Scientist: The target is a CDGSH iron-sulfur domain-containing protein from Actinomycetota.

Target sequence: MSETTEGPTKVTLIPDGPLMVTGEVEICDNDGNVLRTASKISLCRCGHSEIKPYCDGAHKRNNFKA

Starting antibody Fv: VH: EVQLVESGGGLVQPGGSLRLSCEASEIGFTELPSNWVRQAPGKGLEWVSIIDMTGDTDYADSVKGRFTISRDNSKNTMYLQMNSLRAEDTAVYYCARGADPKMFIFWGQGTLVTVSS VL: QSVLTQPPSVSAAPGQKVTISCSGSSSNIGRNAVSWYQQLPGTAPKLLIYDNSYRVSGIPDRFSGSKSGTSATLGITGLQTGDEADYYCGTWDDSLDGIVFGGGTKLTVL

Predicted starting complex, target first:
């Protein structure tokens, strides 16, 4: 890994947009298997992404407000 | 709808330079990472470079030191400055975006770069 | 020579099933999520499968993905002539610190 986060992992609420996670995380399936790891990733909170749980910009297409 | 439009391709001599552009609609470069992926004629896909949501960049070893990725968020445009071009850089260059740096959900239609004497 | 190895071609009749393999190593497929892309003739690639086995919304369930050890497989059932395309696997490689693709597999439906 060329980049390491040394504090708590942060979840940033992008206005009207995704949750931006900065820090080491594992994305797991419901059985607990690790699907991928990331140190920076945008997660959907609008519910309309075509690649859930990841952001694909659907929040713009659906005029999501938060 | 999300669209990515590449431009700036063309014919250039070895040792020359070109600057490619990728104009994105609707989704800013601070919301999703963006990549260049190239495909030599008749060949497979090769990842070239990334600029992520925080502006951090990385490059494939084959282009490191010769290519520079950048963006202008006010124009919603990403760039690839290609210097010291070689024949093996001949390819269609795609702008590609995903939710993290490791997958590509959105692709442009590509711009052809030909490096030939 | 691609870091990830795919067969150069596969073929089957309409309605049949094929699988396309993607062989890698512990530094790529063994540790990292695999994506699959379809490239129809004359077009840009299109994401089909992400995170080994998850379909992009709208992709029919006759497309499936799986991963075991350092290998991944794309399965396509109920083959249609519109499935004729090049198919690429892709993943991250920890040793190269970058994204790697297979060399591509040409699917012919005859």
């Amino acid at each position: 890994m060329s980049e390491t986060t040394e504090g708590p992992t942060k979840v940033t609420l992008i206005p009207d947009g995704p949750l931006m996670v900065t820090g080491e995380v594992e994305i797991c399936d419901n059985d607990g298997n690790v699907l991928r790891t990331a140190s920076k990733i945008s997660l959907c909170r609008c519910g309309h992404s075509e690649i859930k749980p990841y952001c694909d910009g659907a929040h713009k297409r659906n005029n999501f407000k938060a | 709808e999300v669209q990515l439009v590449e431009s700036g391709g063309g014919l250039v001599q070895p040792g020359g330079s070109l600057r490619l552009s990728c104009e994105a609609s609707e989704i800013g470069f601070t919301e999703l990472p963006s990549n260049w992926v190239r495909q030599a004629p008749g060949k497979g896909l090769e990842w070239v470079s990334i600029i992520d949501m925080t502006g951090d960049t990385d490059y494939a070893d084959s282009v490191k030191g010769r290519f520079t990725i950048s963006r202008d968020n006010s124009k919603n445009t990403m760039y690839l400055q290609m210097n010291s071009l070689r024949a093996e850089d001949t390819a269609v260059y795609y702008c590609a975006r995903g939710a993290d740096p490791k997958m590509f959900i959105f692709w442009g239609q590509g711009t052809l770069v030909t490096v030939s004497s | 020579q691609s870091v990830l190895t795919q067969p150069p071609s596969v073929s089957a009749a309409p309605g049949q099933k094929v699988t396309i393999s993607c062989s890698g190593s512990s530094s790529n497929i063994g540790r990292n999520a695999v994506s699959w892309y379809q490239q129809l003739p004359g077009t840009a690639p299109k994401l089909l499968i992400y995170d080994n086995s998850y379909r992009v919304s709208g992709i029919p369930d006759r497309f499936s993905g799986s991963k075991s050890g350092t290998s991944a497989t794309l399965g396509i059932t109920g083959l249609q002539t519109g499935d004729e395309a090049d198919y690429y696997c892709g993943t991250w490689d920890d040793s190269l610190d970058g994204i790697v693709f297979g060399g591509g597999t040409k699917l012919t439906v005859l």

Colleague: All structures and binding effects here are computed, so treat them as plausible estimates rather than measurements.

Scientist: Numbering each chain sequentially, what happens with D52L and D100P in the heavy chain (HC), plus Y50L in the light chain (LC)?

Colleague: A large predicted loss. In the parent, HC Asp52 and Asp100 form salt bridges with target Lys40 and Arg36, while LC Tyr50 lies against target Ile51, Lys52 and Tyr54. The mutant has no reliable placement, so its contacts cannot be read. The starting design remains the parent.

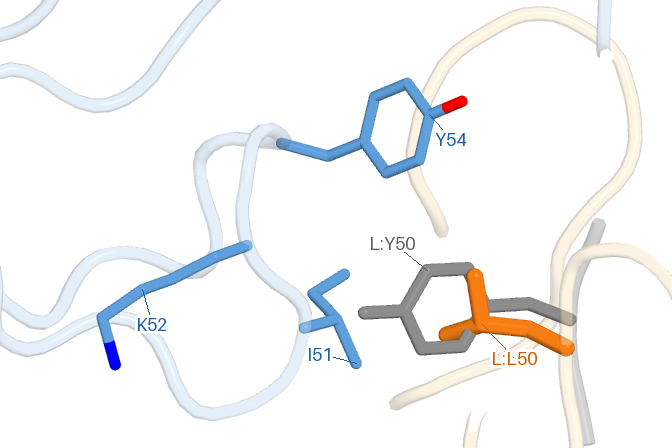
LC Y50L beside target Ile51, Lys52 and Tyr54, with the old side chain gray, the new one orange and target residues blue. Each close-up shows one of several predicted models, with close polar atoms joined by dashes; the text goes by what most predictions agree on, which may be fewer bonds.

Scientist: What about LC D97S?

Colleague: It is predicted to be neutral and is not kept. Neither aspartate nor serine makes lasting contact with the target.

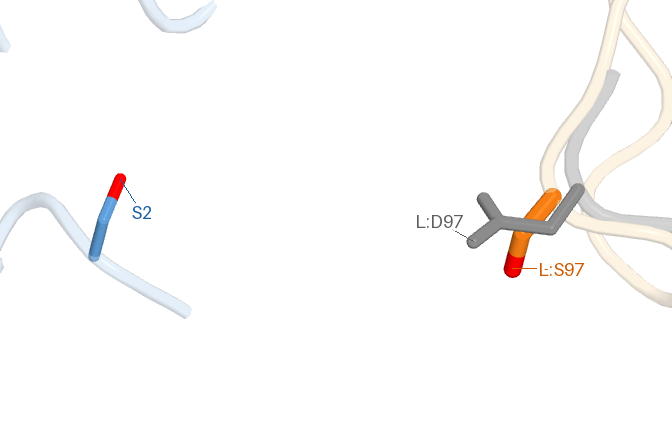
LC D97S near target Ser2.

Scientist: And HC E31I?

Colleague: The modelled interaction gets stronger, and this becomes the parent. Glutamate hydrogen-bonds to target His59 and pairs with Lys60. Isoleucine trades those for nonpolar contact with target Ile14 and Pro18, keeping the backbone hydrogen bond to Ser42. Covering that hydrophobic patch is probably worth more than the polar contacts, for which water competes.

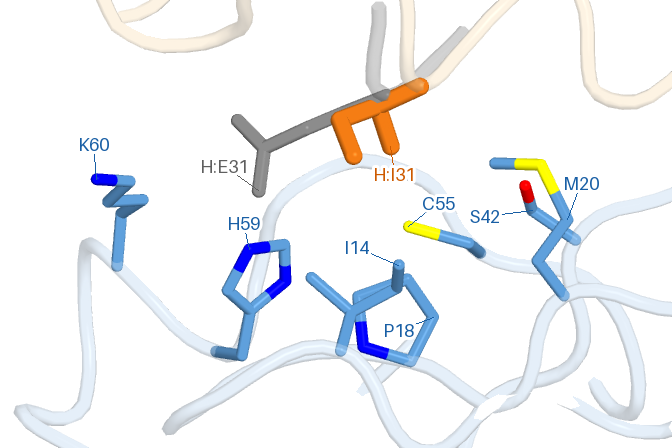
HC E31I among target Ile14, Pro18, Ser42, His59 and Lys60.

Scientist: How do HC I31V, T54D and M103N fare together?

Colleague: They are predicted to be deleterious, so the parent stays. The shorter HC Val31 still reaches target Pro18 but not Ile14. HC Met103 rests against target Ile51 and Tyr54, whereas asparagine only grazes Arg36 and Tyr54. HC Asp54 turns threonine's hydrogen bond with target Lys40 into a salt bridge, but the lost nonpolar contact may outweigh that.

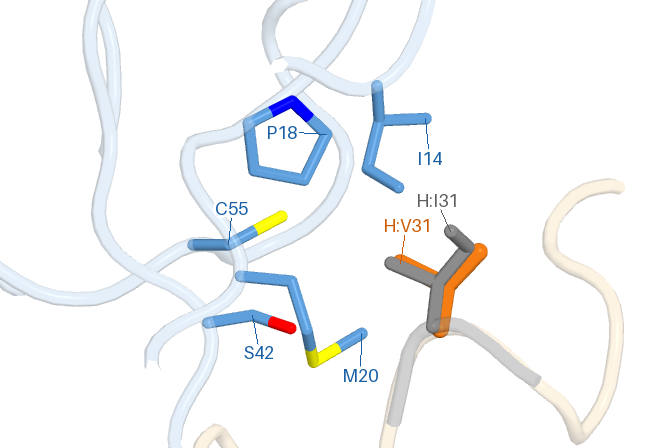
HC I31V near target Ile14, Pro18 and Ser42.

Scientist: Suppose HC T54D comes with P101E and F106K instead.

Colleague: That gives a predicted gain, and all three edits enter the parent. HC Asp54 again pairs with target Lys40. HC Lys106 replaces phenylalanine's contact with target Asp56 by a salt bridge to Glu50, though it sits near the like-charged Arg61. HC position 101 stays off the target. Better charge matching is a plausible reason, but no edit can be credited alone.

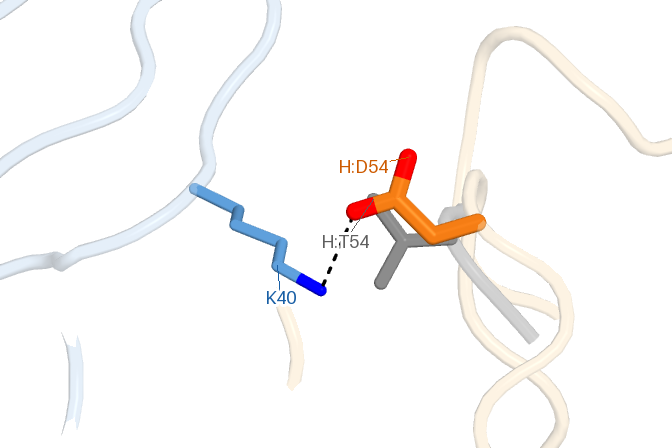
HC T54D beside target Lys40.

Scientist: What follows from HC D52G and K106P with LC Y50S?

Colleague: The modelled interaction becomes much weaker, and the mutant is dropped. All three positions disengage. The HC salt bridges to target Lys40 and Glu50 from these sites vanish, as do LC Tyr50's ring contacts and its hydrogen bonds to the backbone of target Ile51 and Lys52.

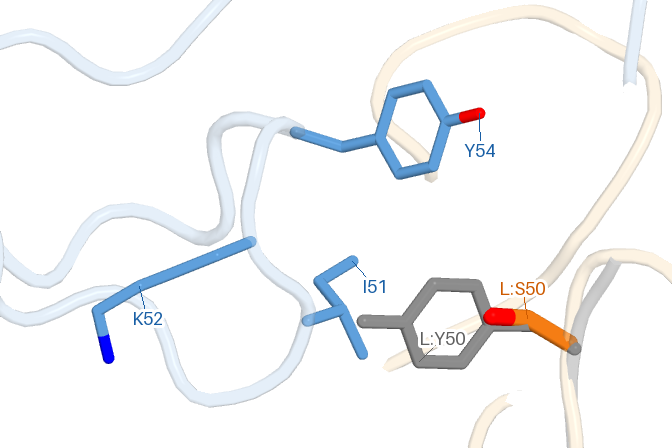
LC Y50S near target Ile51, Lys52 and Tyr54.

Scientist: And HC I27L, D54N and I105L?

Colleague: A predicted loss, leaving the parent unchanged. HC Leu27 keeps isoleucine's contact with target Lys60 but not Gly57, while HC Leu105 still meets target Ile51 and Asp56. Uncharged HC Asp54's replacement, asparagine, cannot form the salt bridge and only brushes target Lys40. That suggests the charge matters, although the leucines may contribute.

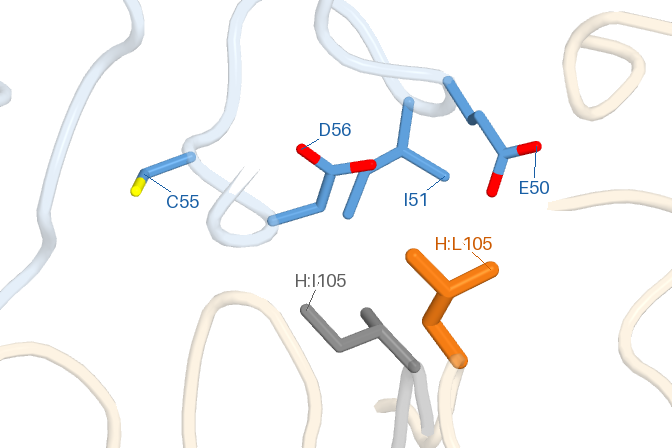
HC I105L near target Glu50, Ile51, Cys55 and Asp56.

Scientist: What about HC D100N with LC Y50L and Y54L?

Colleague: This is predicted to be deleterious and is set aside. HC Asn100 exchanges the salt bridge with target Arg36 for a hydrogen bond to the Lys40 backbone. LC Leu50 still touches target Ile51 and Tyr54 but has no hydroxyl for hydrogen bonding, and LC Leu54 loses tyrosine's contact with target Leu35. HC Lys102 also lets go of target Thr37.

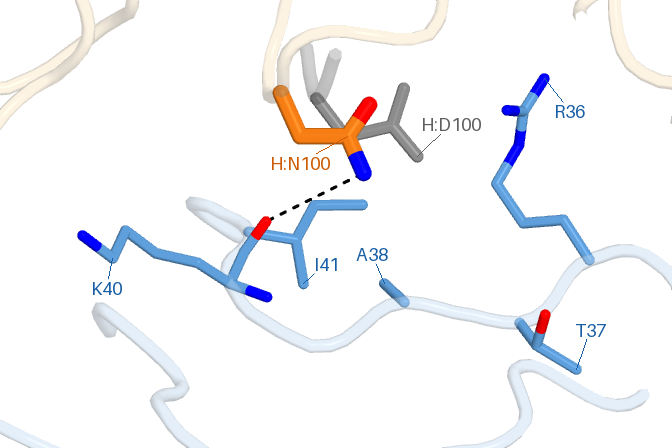
HC D100N near target Arg36, Thr37, Lys40 and Ile41.

Scientist: How about HC P33V and D100Q?

Colleague: The pair is predicted to be beneficial and is carried forward. HC Gln100 gives up the salt bridge, but hydrogen-bonds to target Arg36 and the Thr37 backbone while staying against Ile41. Its longer amide side chain may suit that spacing. HC Ala99 gains a backbone hydrogen bond with target Ser42, though HC Glu26 and Lys106 lose their salt bridges. HC position 33 makes no lasting contact either way, but valine could help by altering the loop.

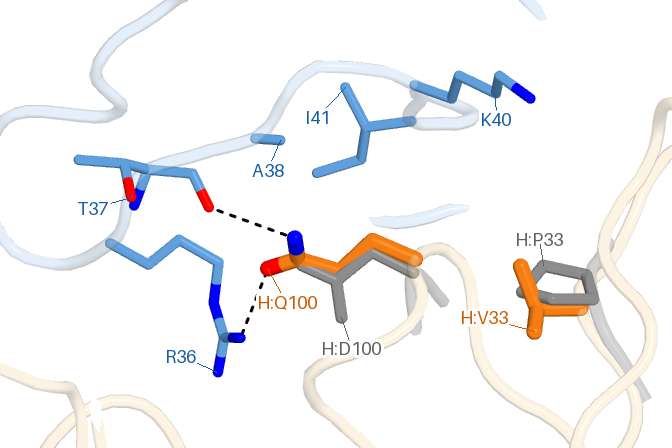
HC D100Q and P33V, with target Arg36, Thr37, Lys40 and Ile41.

Scientist: What do HC G28P and LC D97G do?

Colleague: The prediction hardly moves, so neither is kept. HC position 28 stays clear of the target, and LC Gly97 loses only a glancing contact with target Met1.

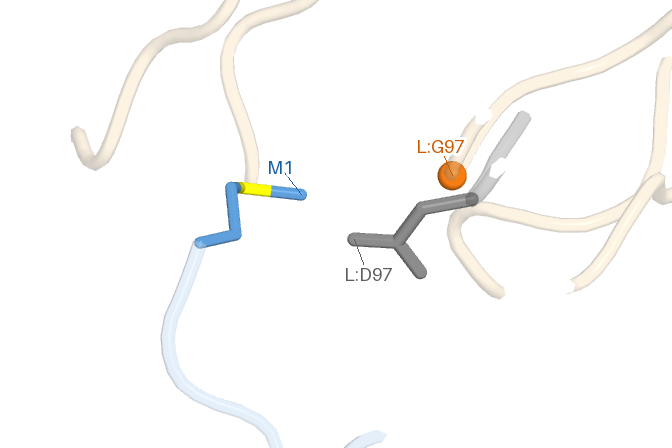
LC D97G near target Met1.

Scientist: And HC E26P and D56N with LC Y50N?

Colleague: They are predicted to be neutral, and the parent stands. HC Asn56 loses the salt bridge to target Lys40, as does the unedited HC Asp52. LC Asn50 leaves the tyrosine's patch and hydrogen-bonds to target Arg36. Meanwhile HC Pro26 settles against target Lys60, where glutamate is only loosely placed, and HC Lys106 regains target Glu50. These new contacts may offset the losses.

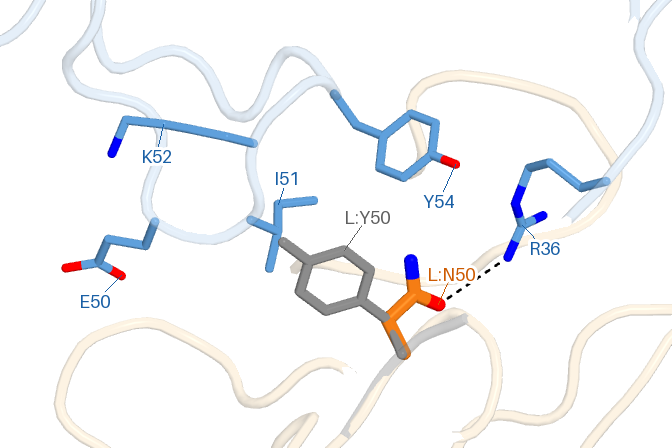
LC Y50N near target Arg36, Ile51, Lys52 and Tyr54.

Scientist: What about HC G28P alone?

Colleague: No real change is predicted, so it is left out. Like glycine, proline stays off the target. HC Ile31 picks up target Met20 and HC Lys106 pairs with target Glu50, without evident benefit.

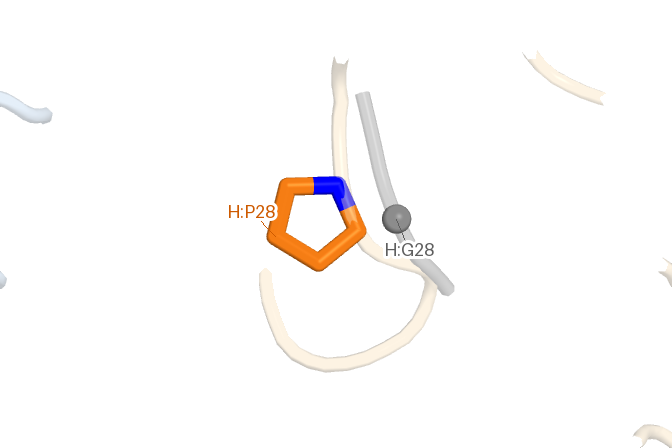
HC G28P, with no target residue close enough to draw.

Scientist: How do HC T30S, I31L and M53L fare?

Colleague: The modelled interaction gets far weaker, and they are discarded. HC Ser30 skims target Met20 as threonine does, and HC Leu31 reaches target Ile14 as well as Pro18. HC Leu53 keeps target Met20 but trades Ile41 for Lys40. Nearby, the HC Asp52 salt bridge and the HC Ala99 bond to target Ser42 disappear. Altered side-chain shapes may shift the loops, though the contacts do not fully explain so large a loss.

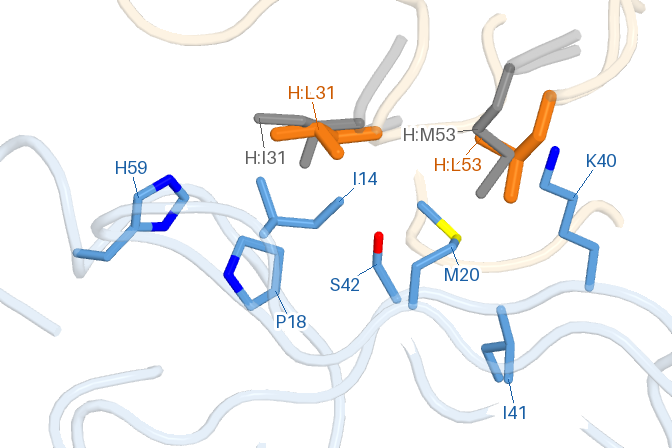
HC I31L and M53L near target Ile14, Pro18, Met20, Lys40 and Ile41.

Scientist: And HC D52Y with LC N52I and Y54V?

Colleague: A large predicted loss, so the parent holds. HC Tyr52 lies against target Lys40 but cannot balance its charge. LC Val54 no longer reaches target Leu35, which LC position 52 only grazes before and after. Every replacement of HC Asp52 so far accompanies a large loss, though always alongside other edits.

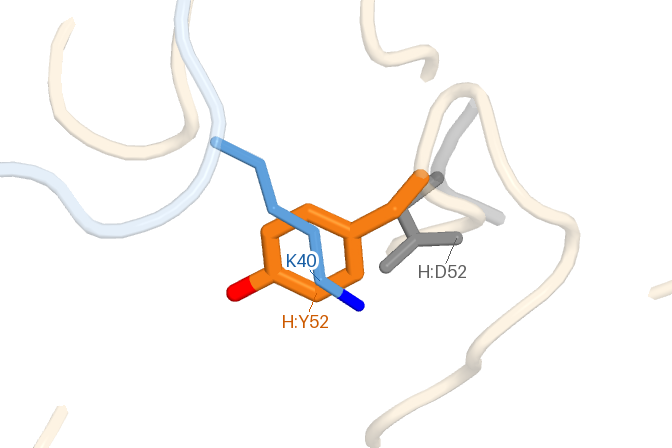
HC D52Y beside target Lys40.

Scientist: What does LC D97G do by itself?

Colleague: It is predicted to be neutral and is not adopted. Aspartate's faint contact with target Met1 seems dispensable, consistent with the serine result.

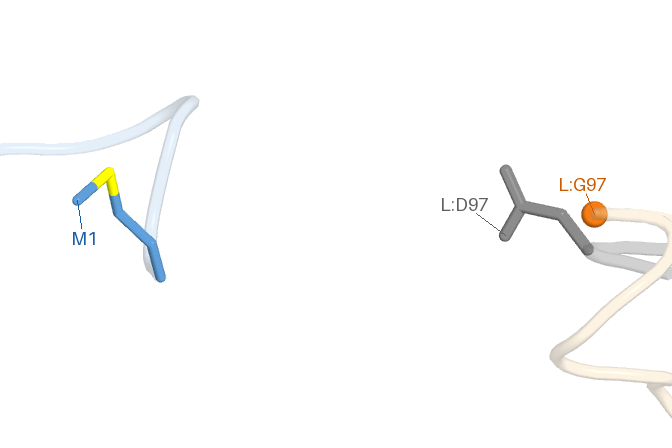
LC D97G with target Met1.

Scientist: What about HC E26D and M103Y with LC R55L?

Colleague: The modelled interaction weakens, and the parent is retained. HC Tyr103 keeps methionine's contacts with target Arg36 and Tyr54 and adds Ile51. HC position 26 remains marginal near target Gly57 and Lys60, as does LC position 55 near target Glu50. The contacts do not explain this outcome.

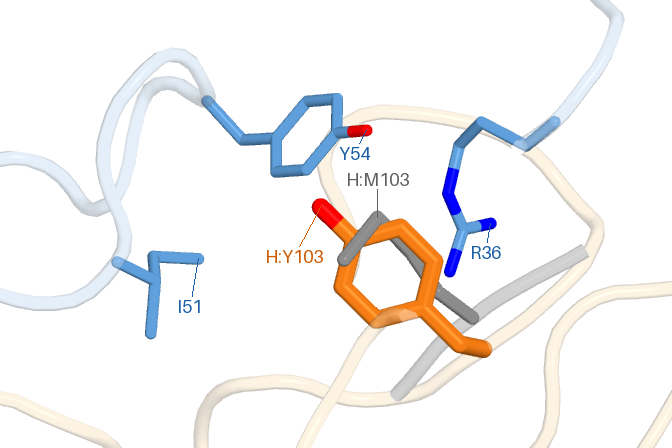
HC M103Y among target Arg36, Ile51 and Tyr54.

Scientist: And HC I31R?

Colleague: It is predicted to be strongly deleterious and is rejected. Arginine loses both isoleucine's contact with target Pro18 and the backbone bond to Ser42. HC Ile27 also leaves target Gly57 and Lys60, and HC Leu32 leaves target Cys55. A long, positive side chain probably fits poorly on this nonpolar patch near Lys60, displacing the loop.

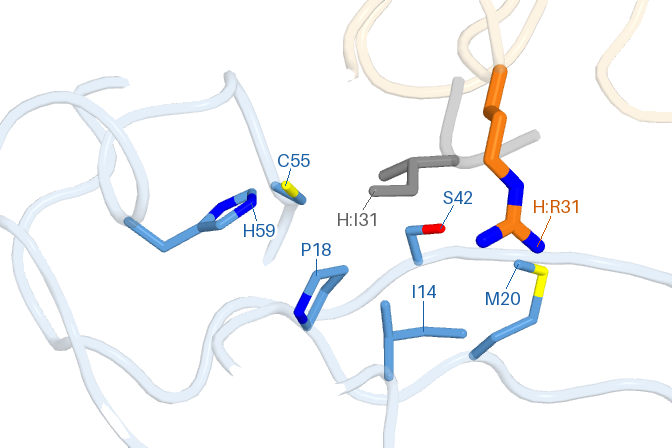
HC I31R near target Ile14, Pro18, Ser42 and Cys55.

Scientist: What happens with HC L32G and I105W?

Colleague: The predicted loss is large, and neither is kept. HC Gly32 has no side chain to cover target Cys55. HC Trp105 retains isoleucine's contacts with target Ile51 and Asp56 and adds a hydrogen bond to Glu50. However, HC Ile31 detaches from target Pro18 and Ser42, and HC Asp52 from target Lys40. Glycine may loosen its loop, or tryptophan's bulk may tilt the antibody.

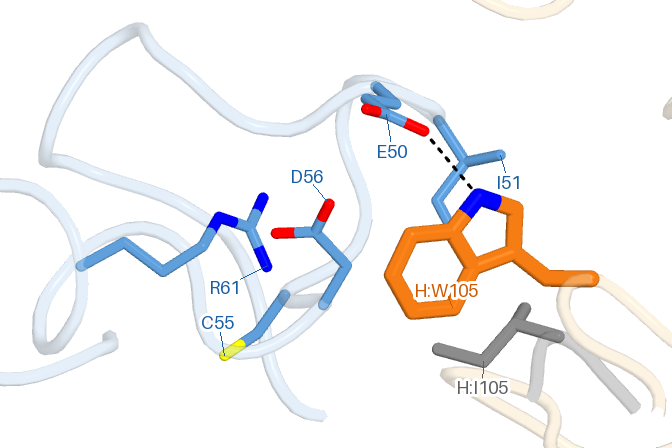
HC I105W near target Glu50, Ile51 and Asp56.

Scientist: Which design is best overall?

Colleague: The parent carrying HC E31I, P33V, T54D, D100Q, P101E and F106K, with the LC unchanged. It shows a large predicted gain over the start and a confidently modelled interface.

Its sequence is: VH: EVQLVESGGGLVQPGGSLRLSCEASEIGFTILVSNWVRQAPGKGLEWVSIIDMDGDTDYADSVKGRFTISRDNSKNTMYLQMNSLRAEDTAVYYCARGAQEKMFIKWGQGTLVTVSS VL: QSVLTQPPSVSAAPGQKVTISCSGSSSNIGRNAVSWYQQLPGTAPKLLIYDNSYRVSGIPDRFSGSKSGTSATLGITGLQTGDEADYYCGTWDDSLDGIVFGGGTKLTVL

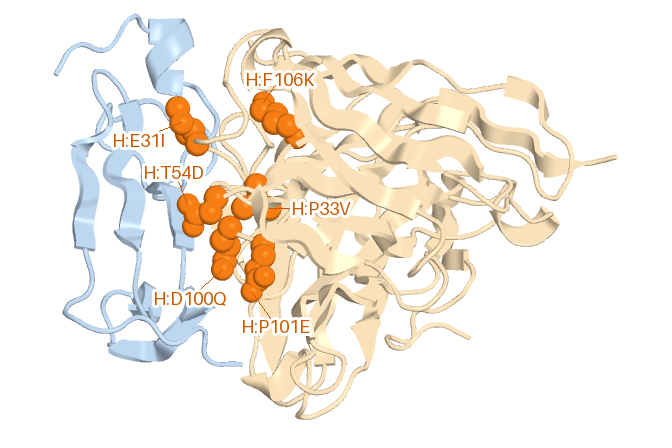
The final complex, with the target pale blue, the binder pale orange and side chains that differ from the start as orange spheres.

Scientist: So what does this target want from a binder?

Colleague: The predictions favor a hydrophobic side chain at HC position 31, by target Pro18, with its backbone bonded to target Ser42. Isoleucine does best among those tried, and its advantage over glutamate and arginine rests on single edits. HC Leu32 and Met53 extend the nonpolar contact to target Cys55, Met20 and Ile41.

Other preferences come from combined edits and are less certain. Target Lys40 is best met by acidic residues, particularly HC Asp52 and Asp54, while HC Asp56 appears more expendable. Glutamine at HC position 100, alongside HC Val33, suits target Arg36 and Thr37. HC Met103, HC Ile105, LC Tyr50 and LC Tyr54 cover the surface around target Leu35, Ile51 and Tyr54, although asparagine at LC position 50 is tolerated in one combination.

The predictions argue against charge at HC position 31, replacing HC Asp52, and shrinking the nonpolar side chains that touch the target. Extra bulk at HC positions 103 and 105 adds contacts without a predicted gain in the mutants tried, and edits at HC position 28 or LC position 97 make little difference.